The nanobody covers a patch of the ubiquitin-like domain-containing protein from Nosematidae where the edge of a β-sheet runs beside a helix. Hydrophobic side chains lie between the two, and lysines line the rim.

The target sequence is: MGDNSKINDQEKITLKIQDQDGSTLEFKVKKNVTFRKILKTFADNVHKNPNELRLTFNGKVLGLDETPDLRNMEDGDELEVFALQVGGSYIKYFFYLFFMIDFFHKTR

The starting nanobody, a VHH of 125 residues, is: QVQLQESGGGLVQAGGSLRLSCAASGGTLSRYSMGWFRQAPGKEREFVAASDPDGDITYYADSVRGRFTISRDNAKNTVYLEMNSLKPEDTAVYYCAAVLGIPSSFSAPSSYDFWGQGTQVTVSS

Structure prediction before any mutation:
């Protein structure tokens, strides 16, 4: 039986994490760390509530109990953070509506 | 109260390596994020590297990424900074710092509650 449960810091990869506000952090993470922990760490460092956020990779939402090694992530991979739409479509709809109203005011 | 003591500083030639240690007493580091900062004469204290309490996530200043490695041994209540490919601009007093949980910013000195007294690193050309 191998010694894989004791993999040390040498098994880390760098992930570049960017949110919609333009905040970008580069974390070096163990490949077996959960995305829940990665997201919480990012959120705390940019002063956001992790319960309101989700991580994506290549446009797909990552499961919070998944890990970089489960997703075969490599050093330098880029993740994006977006706001979880509380109430689903309702919040997206209001956000979209506000953009359209602001756009009309600016184009006059 | 957590008390921190750095060691391992000294004089080293450019291109050389050095390992700093930060031993903690009066508290258990497994609950603390740890950071390394440095301050050269006439300059503001500058972030170097940080580690979350479990050592699962580390974060580095751009100027040291790829050359420096922060690590921890929670059983020994100690955090380390392995410095490779040292440059004269790395010359500074190096401080370790600690805060419970995850700081509001890894890179901000104000996010850390406990500080060591510092150890001098001098890199000659």

Numbering runs sequentially along each chain, without an antibody scheme. Every structure here is computed, and every effect comes from comparing predicted interfaces, with nothing measured. Each candidate is judged against the parent sequence, meaning the best design so far. Substitutions are always in the binder.

Problem: Is D54Y predicted to compromise recognition of the target?

Solution: Yes, predicted recognition is severely compromised. In CDR2, D54 forms a salt bridge with K37 on the target's helix. Tyrosine removes the negative charge and adds a bulky ring, and either change could be responsible. The candidate cannot be placed reliably on the target, so its new contacts are unknown.

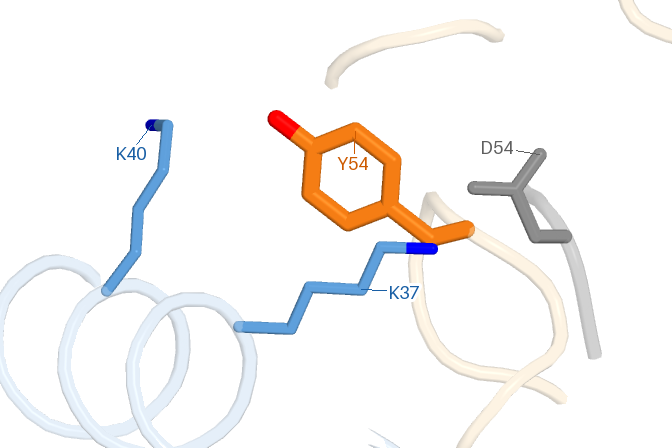
D54Y near target K37 and K40, with the old side chain gray, the new one orange and target residues blue. Here and below, any dashes link polar atoms that lie close in one sampled model; some don't hold up in repeat predictions, and the text doesn't count them.

Problem: Before G55Q/Y59L goes on an order sheet, is it expected to hurt binding?

Solution: Yes, predicted binding suffers badly. Both positions are in CDR2: the backbone of G55 hydrogen-bonds to target K12, and the Y59 ring lies along target strand residues L25, E26 and F27. No dependable complex emerges, and this candidate alone cannot tell us which substitution does the damage.

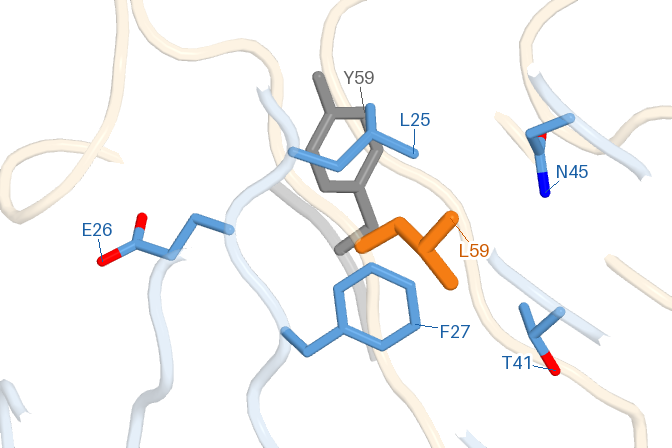
Y59L with target L25, E26, F27, T41 and N45.

Problem: Would you expect S104G/S105T to weaken or strengthen the binder's grip?

Solution: It strengthens the predicted grip. These CDR3 serines only graze the end of the target's helix, S104 near D44, N45 and H47, and S105 near N45. Now G104 makes a backbone-to-backbone hydrogen bond with target N45, and T105 hydrogen-bonds to target H47. Glycine may let the loop bend closer while threonine presents its hydroxyl, but the credit belongs to the pair. This candidate becomes the parent sequence.

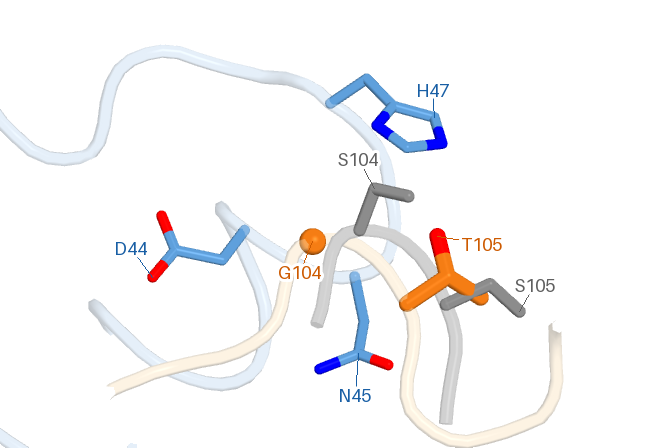
S104G/S105T beside target D44, N45 and H47.

Problem: How does the D56Y candidate bind in the model, compared with the parent sequence?

Solution: It is predicted to bind far more weakly. D56 in CDR2 forms salt bridges with target K30 and K37, rests against V33, and pairs its backbone with that of K30. Tyrosine offers the lysines no countercharge, which probably matters, although the modelled complex is too uncertain to show its contacts.

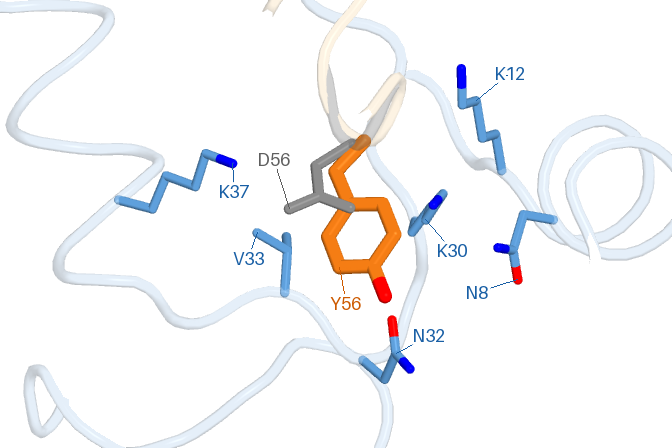
D56Y laid onto the earlier design's pose, near target K30, V33 and K37.

Problem: What is the expected affinity change for T58S/Y59F?

Solution: A large predicted decrease. T58 in CDR2 pairs backbone to backbone with target K28, just ahead of where Y59 meets the same strand. The changes look mild, removing only a methyl and a hydroxyl, yet no trustworthy arrangement results. Threonine's branching may help keep the chain extended, or the tyrosine hydroxyl may matter; the contacts do not decide it.

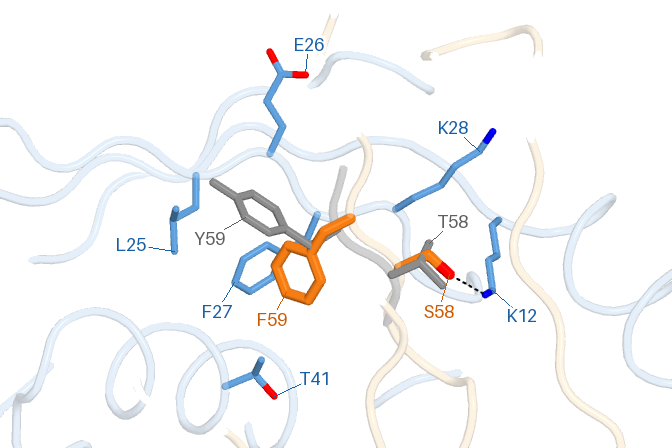
T58S/Y59F along target L25, E26, F27 and K28.

Problem: Does G55Q alone compromise predicted recognition?

Solution: Yes, modelled recognition deteriorates sharply, with no reliable docking even though Y59 is intact. Glutamine has the backbone groups to make G55's hydrogen bond to target K12, so why the loss? Glycine can adopt backbone angles that strain other residues, and this CDR2 turn plausibly needs them.

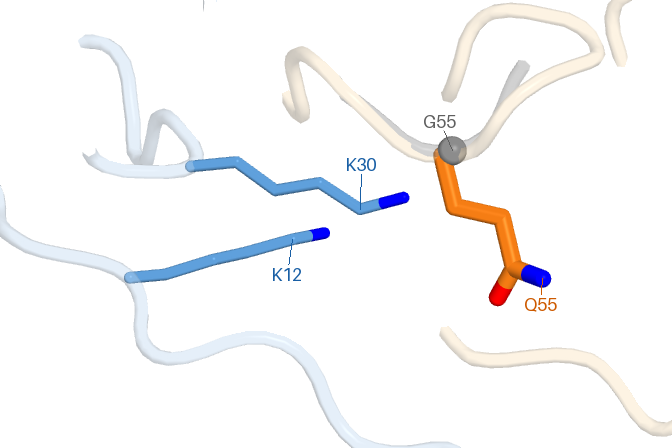
G55Q near target K12 and K30.

Problem: Suppose I57V is up for ordering: is it predicted to hurt binding?

Solution: Yes, predicted binding suffers greatly. I57 reaches from CDR2 between the target's strand and helix, touching F27, V29, K37, I38 and T41. Valine is just one carbon smaller, but the candidate has no credible placement. The inference is that this hollow needs isoleucine's full reach.

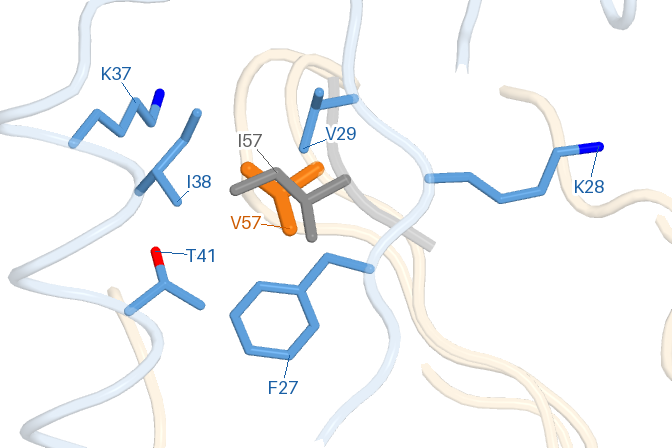
I57V among target F27, V29, K37, I38 and T41.

Problem: Can you tell me whether G55R/T105Y weakens or strengthens the modelled grip?

Solution: It weakens the predicted grip considerably, leaving the binder's position unresolved. Arginine replaces the glycine that bonds to target K12 and brings positive charge toward a lysine-rich rim. Tyrosine replaces the threonine that bonds to target H47. The result fits a need for glycine at 55, but does not separate the two effects.

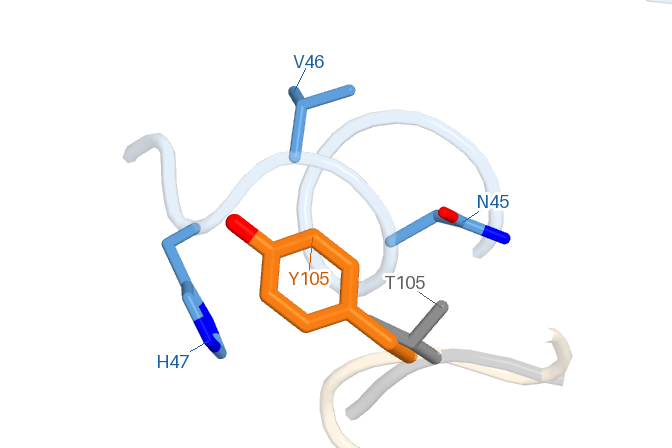
T105Y beside target N45, V46 and H47.

Problem: Describe the predicted binding of G55K/Y59G relative to the parent sequence.

Solution: It is predicted to be much weaker, and the new contacts cannot be read reliably. Lysine puts a like charge near target K12, where G55 made its backbone bond. Glycine at 59 removes the whole ring that covered target L25, E26 and F27. Either could be costly.

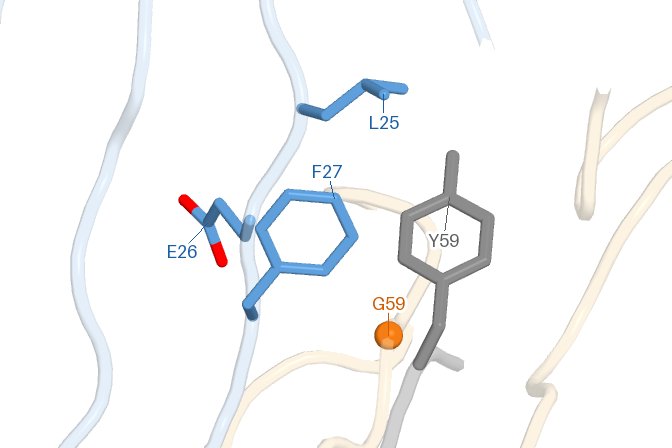
Y59G next to target L25, E26 and F27.

Problem: What change in affinity is expected for T58Y/F106S?

Solution: A predicted decrease, though the complex remains readable. Y58 keeps the backbone pairing with target K28 and adds contact with K12. In CDR3, F106 lay against target F27, T41 and N45, with a backbone hydrogen bond to N45; S106 has only a hydrogen bond to N45.

Elsewhere, binder D52 gains packing against target K37, while binder Y59 and framework Y60 lose their hold on target E26 and K28, respectively. The missing phenyl ring is a plausible cause, but neither substitution is isolated.

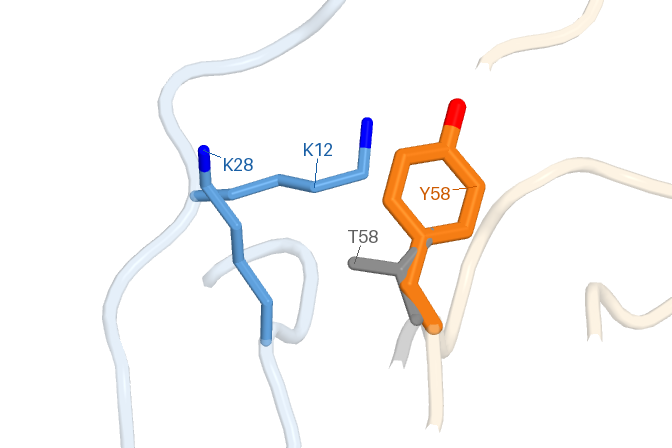
T58Y near target K12 and K28.

Problem: Should we expect I57M to compromise recognition?

Solution: Yes, predicted recognition is heavily compromised, and no convincing complex forms. Methionine is hydrophobic and close to isoleucine in volume, but unbranched and more flexible. Together with valine, it suggests that the hollow lined by target F27, V29 and I38 selects for shape as well as greasiness.

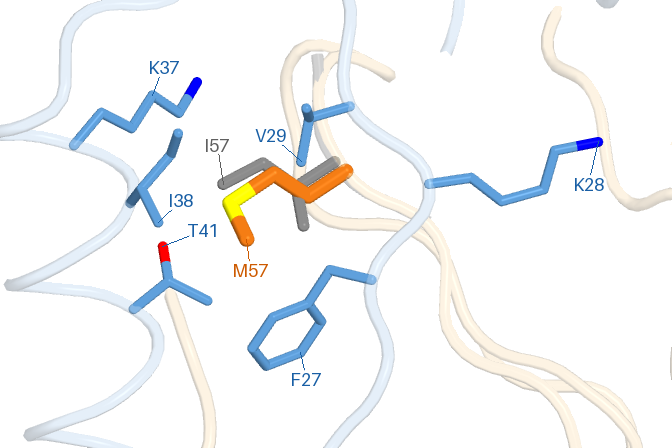
I57M among target F27, V29, K37, I38 and T41.

Problem: Before we order D54Y on the present parent sequence, is it expected to hurt binding?

Solution: Yes, predicted binding again suffers badly. The aspartate that pairs with target K37 is gone, and the binder's placement is once more uncertain. Having G104 and T105 in CDR3 does not rescue this change in CDR2.

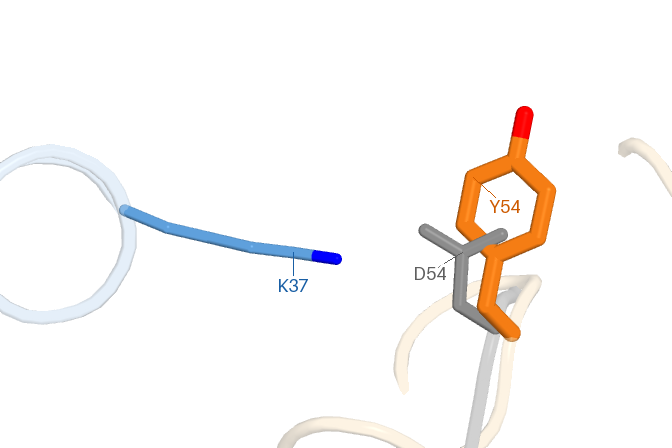
D54Y beside target K37.

Problem: What would you advise about D56S/F106Y: a weaker or a stronger predicted grip?

Solution: A much weaker grip is predicted, without an interpretable complex. Serine cannot replace D56's salt bridges to target K30 and K37, and tyrosine adds a hydroxyl to the ring that meets target F27 and T41. Since both small and large neutral residues now fare poorly at 56, lost charge is a reasonable suspect, though F106Y may contribute.

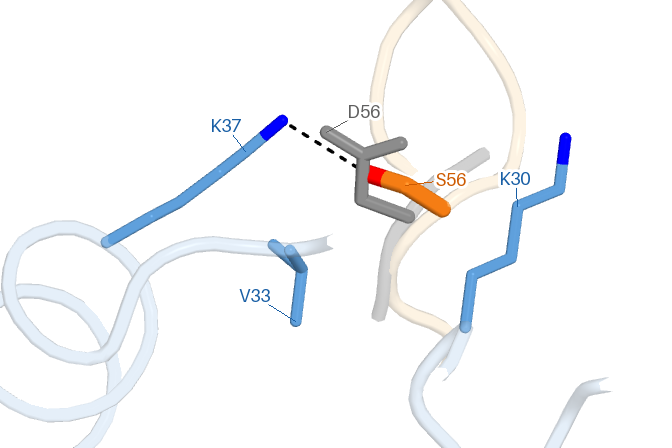
D56S near target K30, V33 and K37.

Problem: How is I57F/T58V predicted to bind compared with the parent sequence?

Solution: Far more weakly, by a prediction that settles on no firm orientation. Phenylalanine may be too broad for I57's place between the target's strand and helix. Valine keeps the branching of T58, which pairs with target K28, but lacks its hydroxyl. The other results at 57 cast suspicion on the ring without clearing the valine.

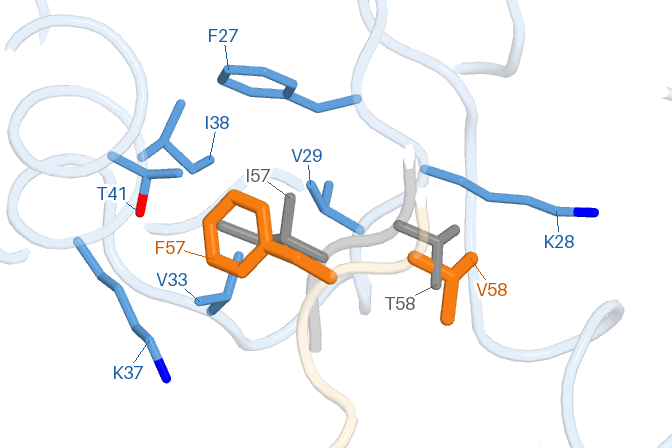
I57F/T58V with target F27, K28, V29, K37, I38 and T41.

Problem: What is the expected affinity change for Y59L alone?

Solution: A steep predicted decrease, with no dependable model of the contacts. So each half of G55Q/Y59L is damaging by itself. Leucine may cover target L25, E26 and F27 less well than a flat ring does. Because phenylalanine also fared poorly, albeit alongside T58S, we cannot assume that any aromatic will do.

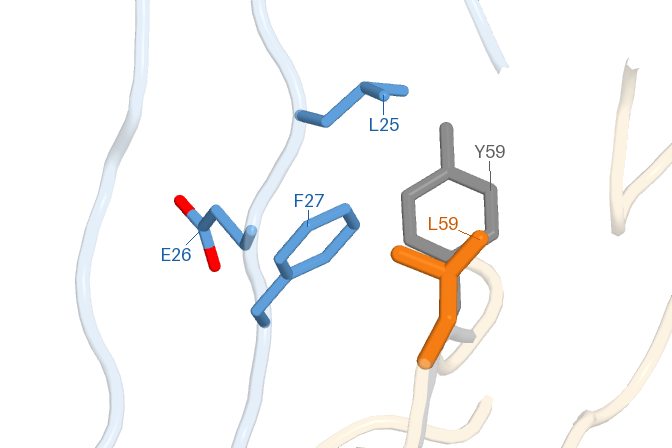
Y59L against target L25, E26 and F27.

Problem: Is recognition compromised in the model by T105Y alone?

Solution: Yes, predicted recognition is compromised, though less than with G55R/T105Y. The hydrogen bond from T105 to target H47 disappears, and Y105 merely brushes target N45. Tyrosine also carries a hydroxyl, but apparently holds it too far from the backbone to serve. The comparison also suggests that G55R added harm of its own.

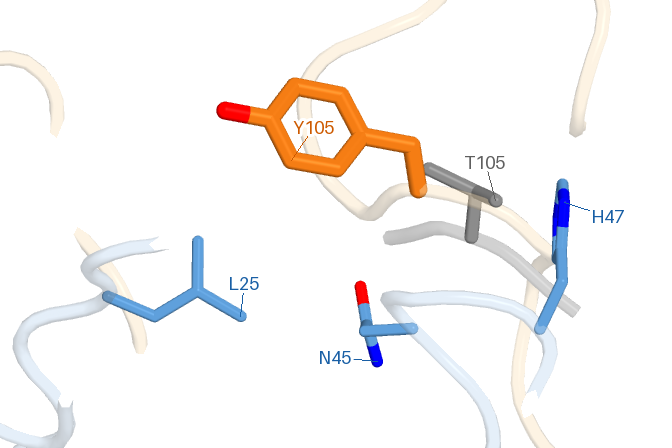
T105Y with target L25, N45 and H47.

Problem: With D54N/G104E on the order sheet, should we expect binding to be hurt?

Solution: Yes, predicted binding suffers severely, and the complex is unresolved. Asparagine keeps the size of D54 but not the charge that pairs with target K37. Glutamate replaces the glycine whose backbone bonds to target N45, and brings an acid near target D44. Lost attraction, new repulsion and a stiffer loop are all possible causes.

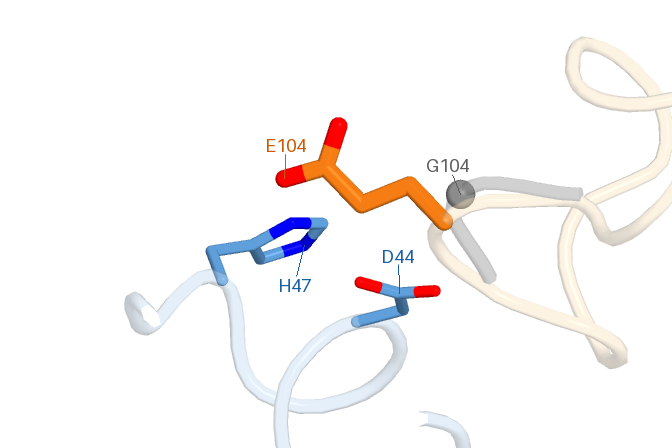
G104E laid onto the earlier design's pose, near target D44 and H47.

Problem: Could you advise whether I102S weakens or strengthens the predicted grip?

Solution: It strengthens the grip in the model. In the parent sequence, I102 of CDR3 only skims target D44, and S102 does the same. The gain appears nearby, in a further hydrogen bond from the backbone of binder G104 to target N45. A small polar residue may suit this acidic edge and let the loop settle, though its own contacts do not explain the improvement. I102S is carried forward into the parent sequence.

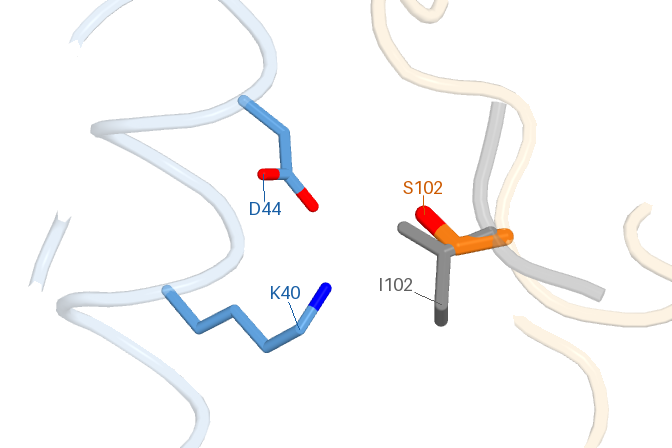
I102S near target K40 and D44.

Problem: Describe how D56Y/Y59R binds in the model, relative to the parent sequence.

Solution: It is predicted to bind far more weakly, and here the contacts are visible. Y56 keeps the backbone pairing with target K30 and leans on K30 and V33, but the salt bridges to K30 and K37 are gone. R59 touches target F27 while giving up L25 and E26. Binder T105 gains a hydrogen bond to the backbone of target N45, which does not compensate. Both losses fit the earlier single substitutions at these positions.

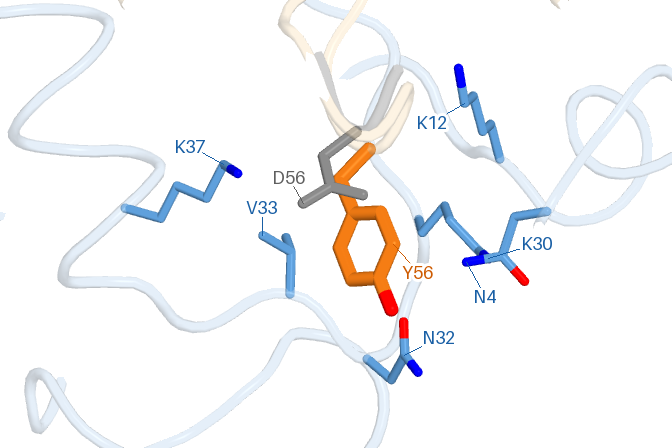
D56Y near target K30, V33 and K37.

The best design overall is the starting nanobody with I102S/S104G/S105T, which is predicted to bind far better than the start and has a confidently modelled interface.

Its sequence is: QVQLQESGGGLVQAGGSLRLSCAASGGTLSRYSMGWFRQAPGKEREFVAASDPDGDITYYADSVRGRFTISRDNAKNTVYLEMNSLKPEDTAVYYCAAVLGSPGTFSAPSSYDFWGQGTQVTVSS

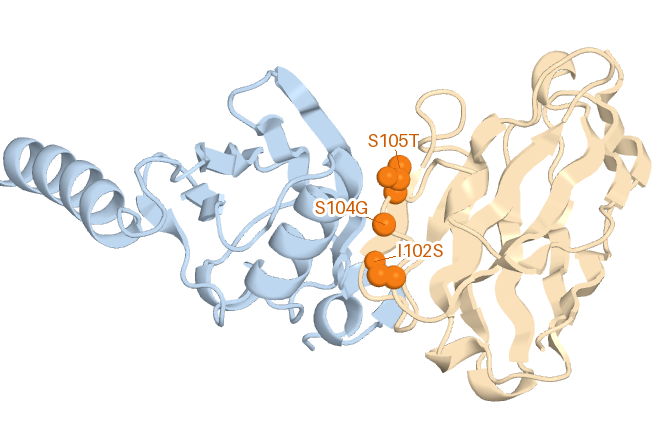
The whole final complex, with the target pale blue, the binder pale orange and the side chains that differ from the start as orange spheres.

What does this target want? The predictions favor keeping CDR2 as it is: acids at 52, 54 and 56 facing target K37 and K30, glycine at 55, and isoleucine at 57 between strand and helix. T58 pairs with the target's strand and Y59 covers it. Framework Y60 and R65 extend the interface to target K28 and E26, although they, like D52, are never varied here.

In CDR3, the predictions favor small residues at the end of the helix: serine at 102, glycine at 104 beside target N45, and threonine at 105 for target H47. F106 is best retained against target F27 and T41, though it is only changed in combination. They disfavor neutralizing the acids at 54 and 56, adding a side chain at 55, reshaping 57, replacing the tyrosine at 59, or putting a bulky ring at 105.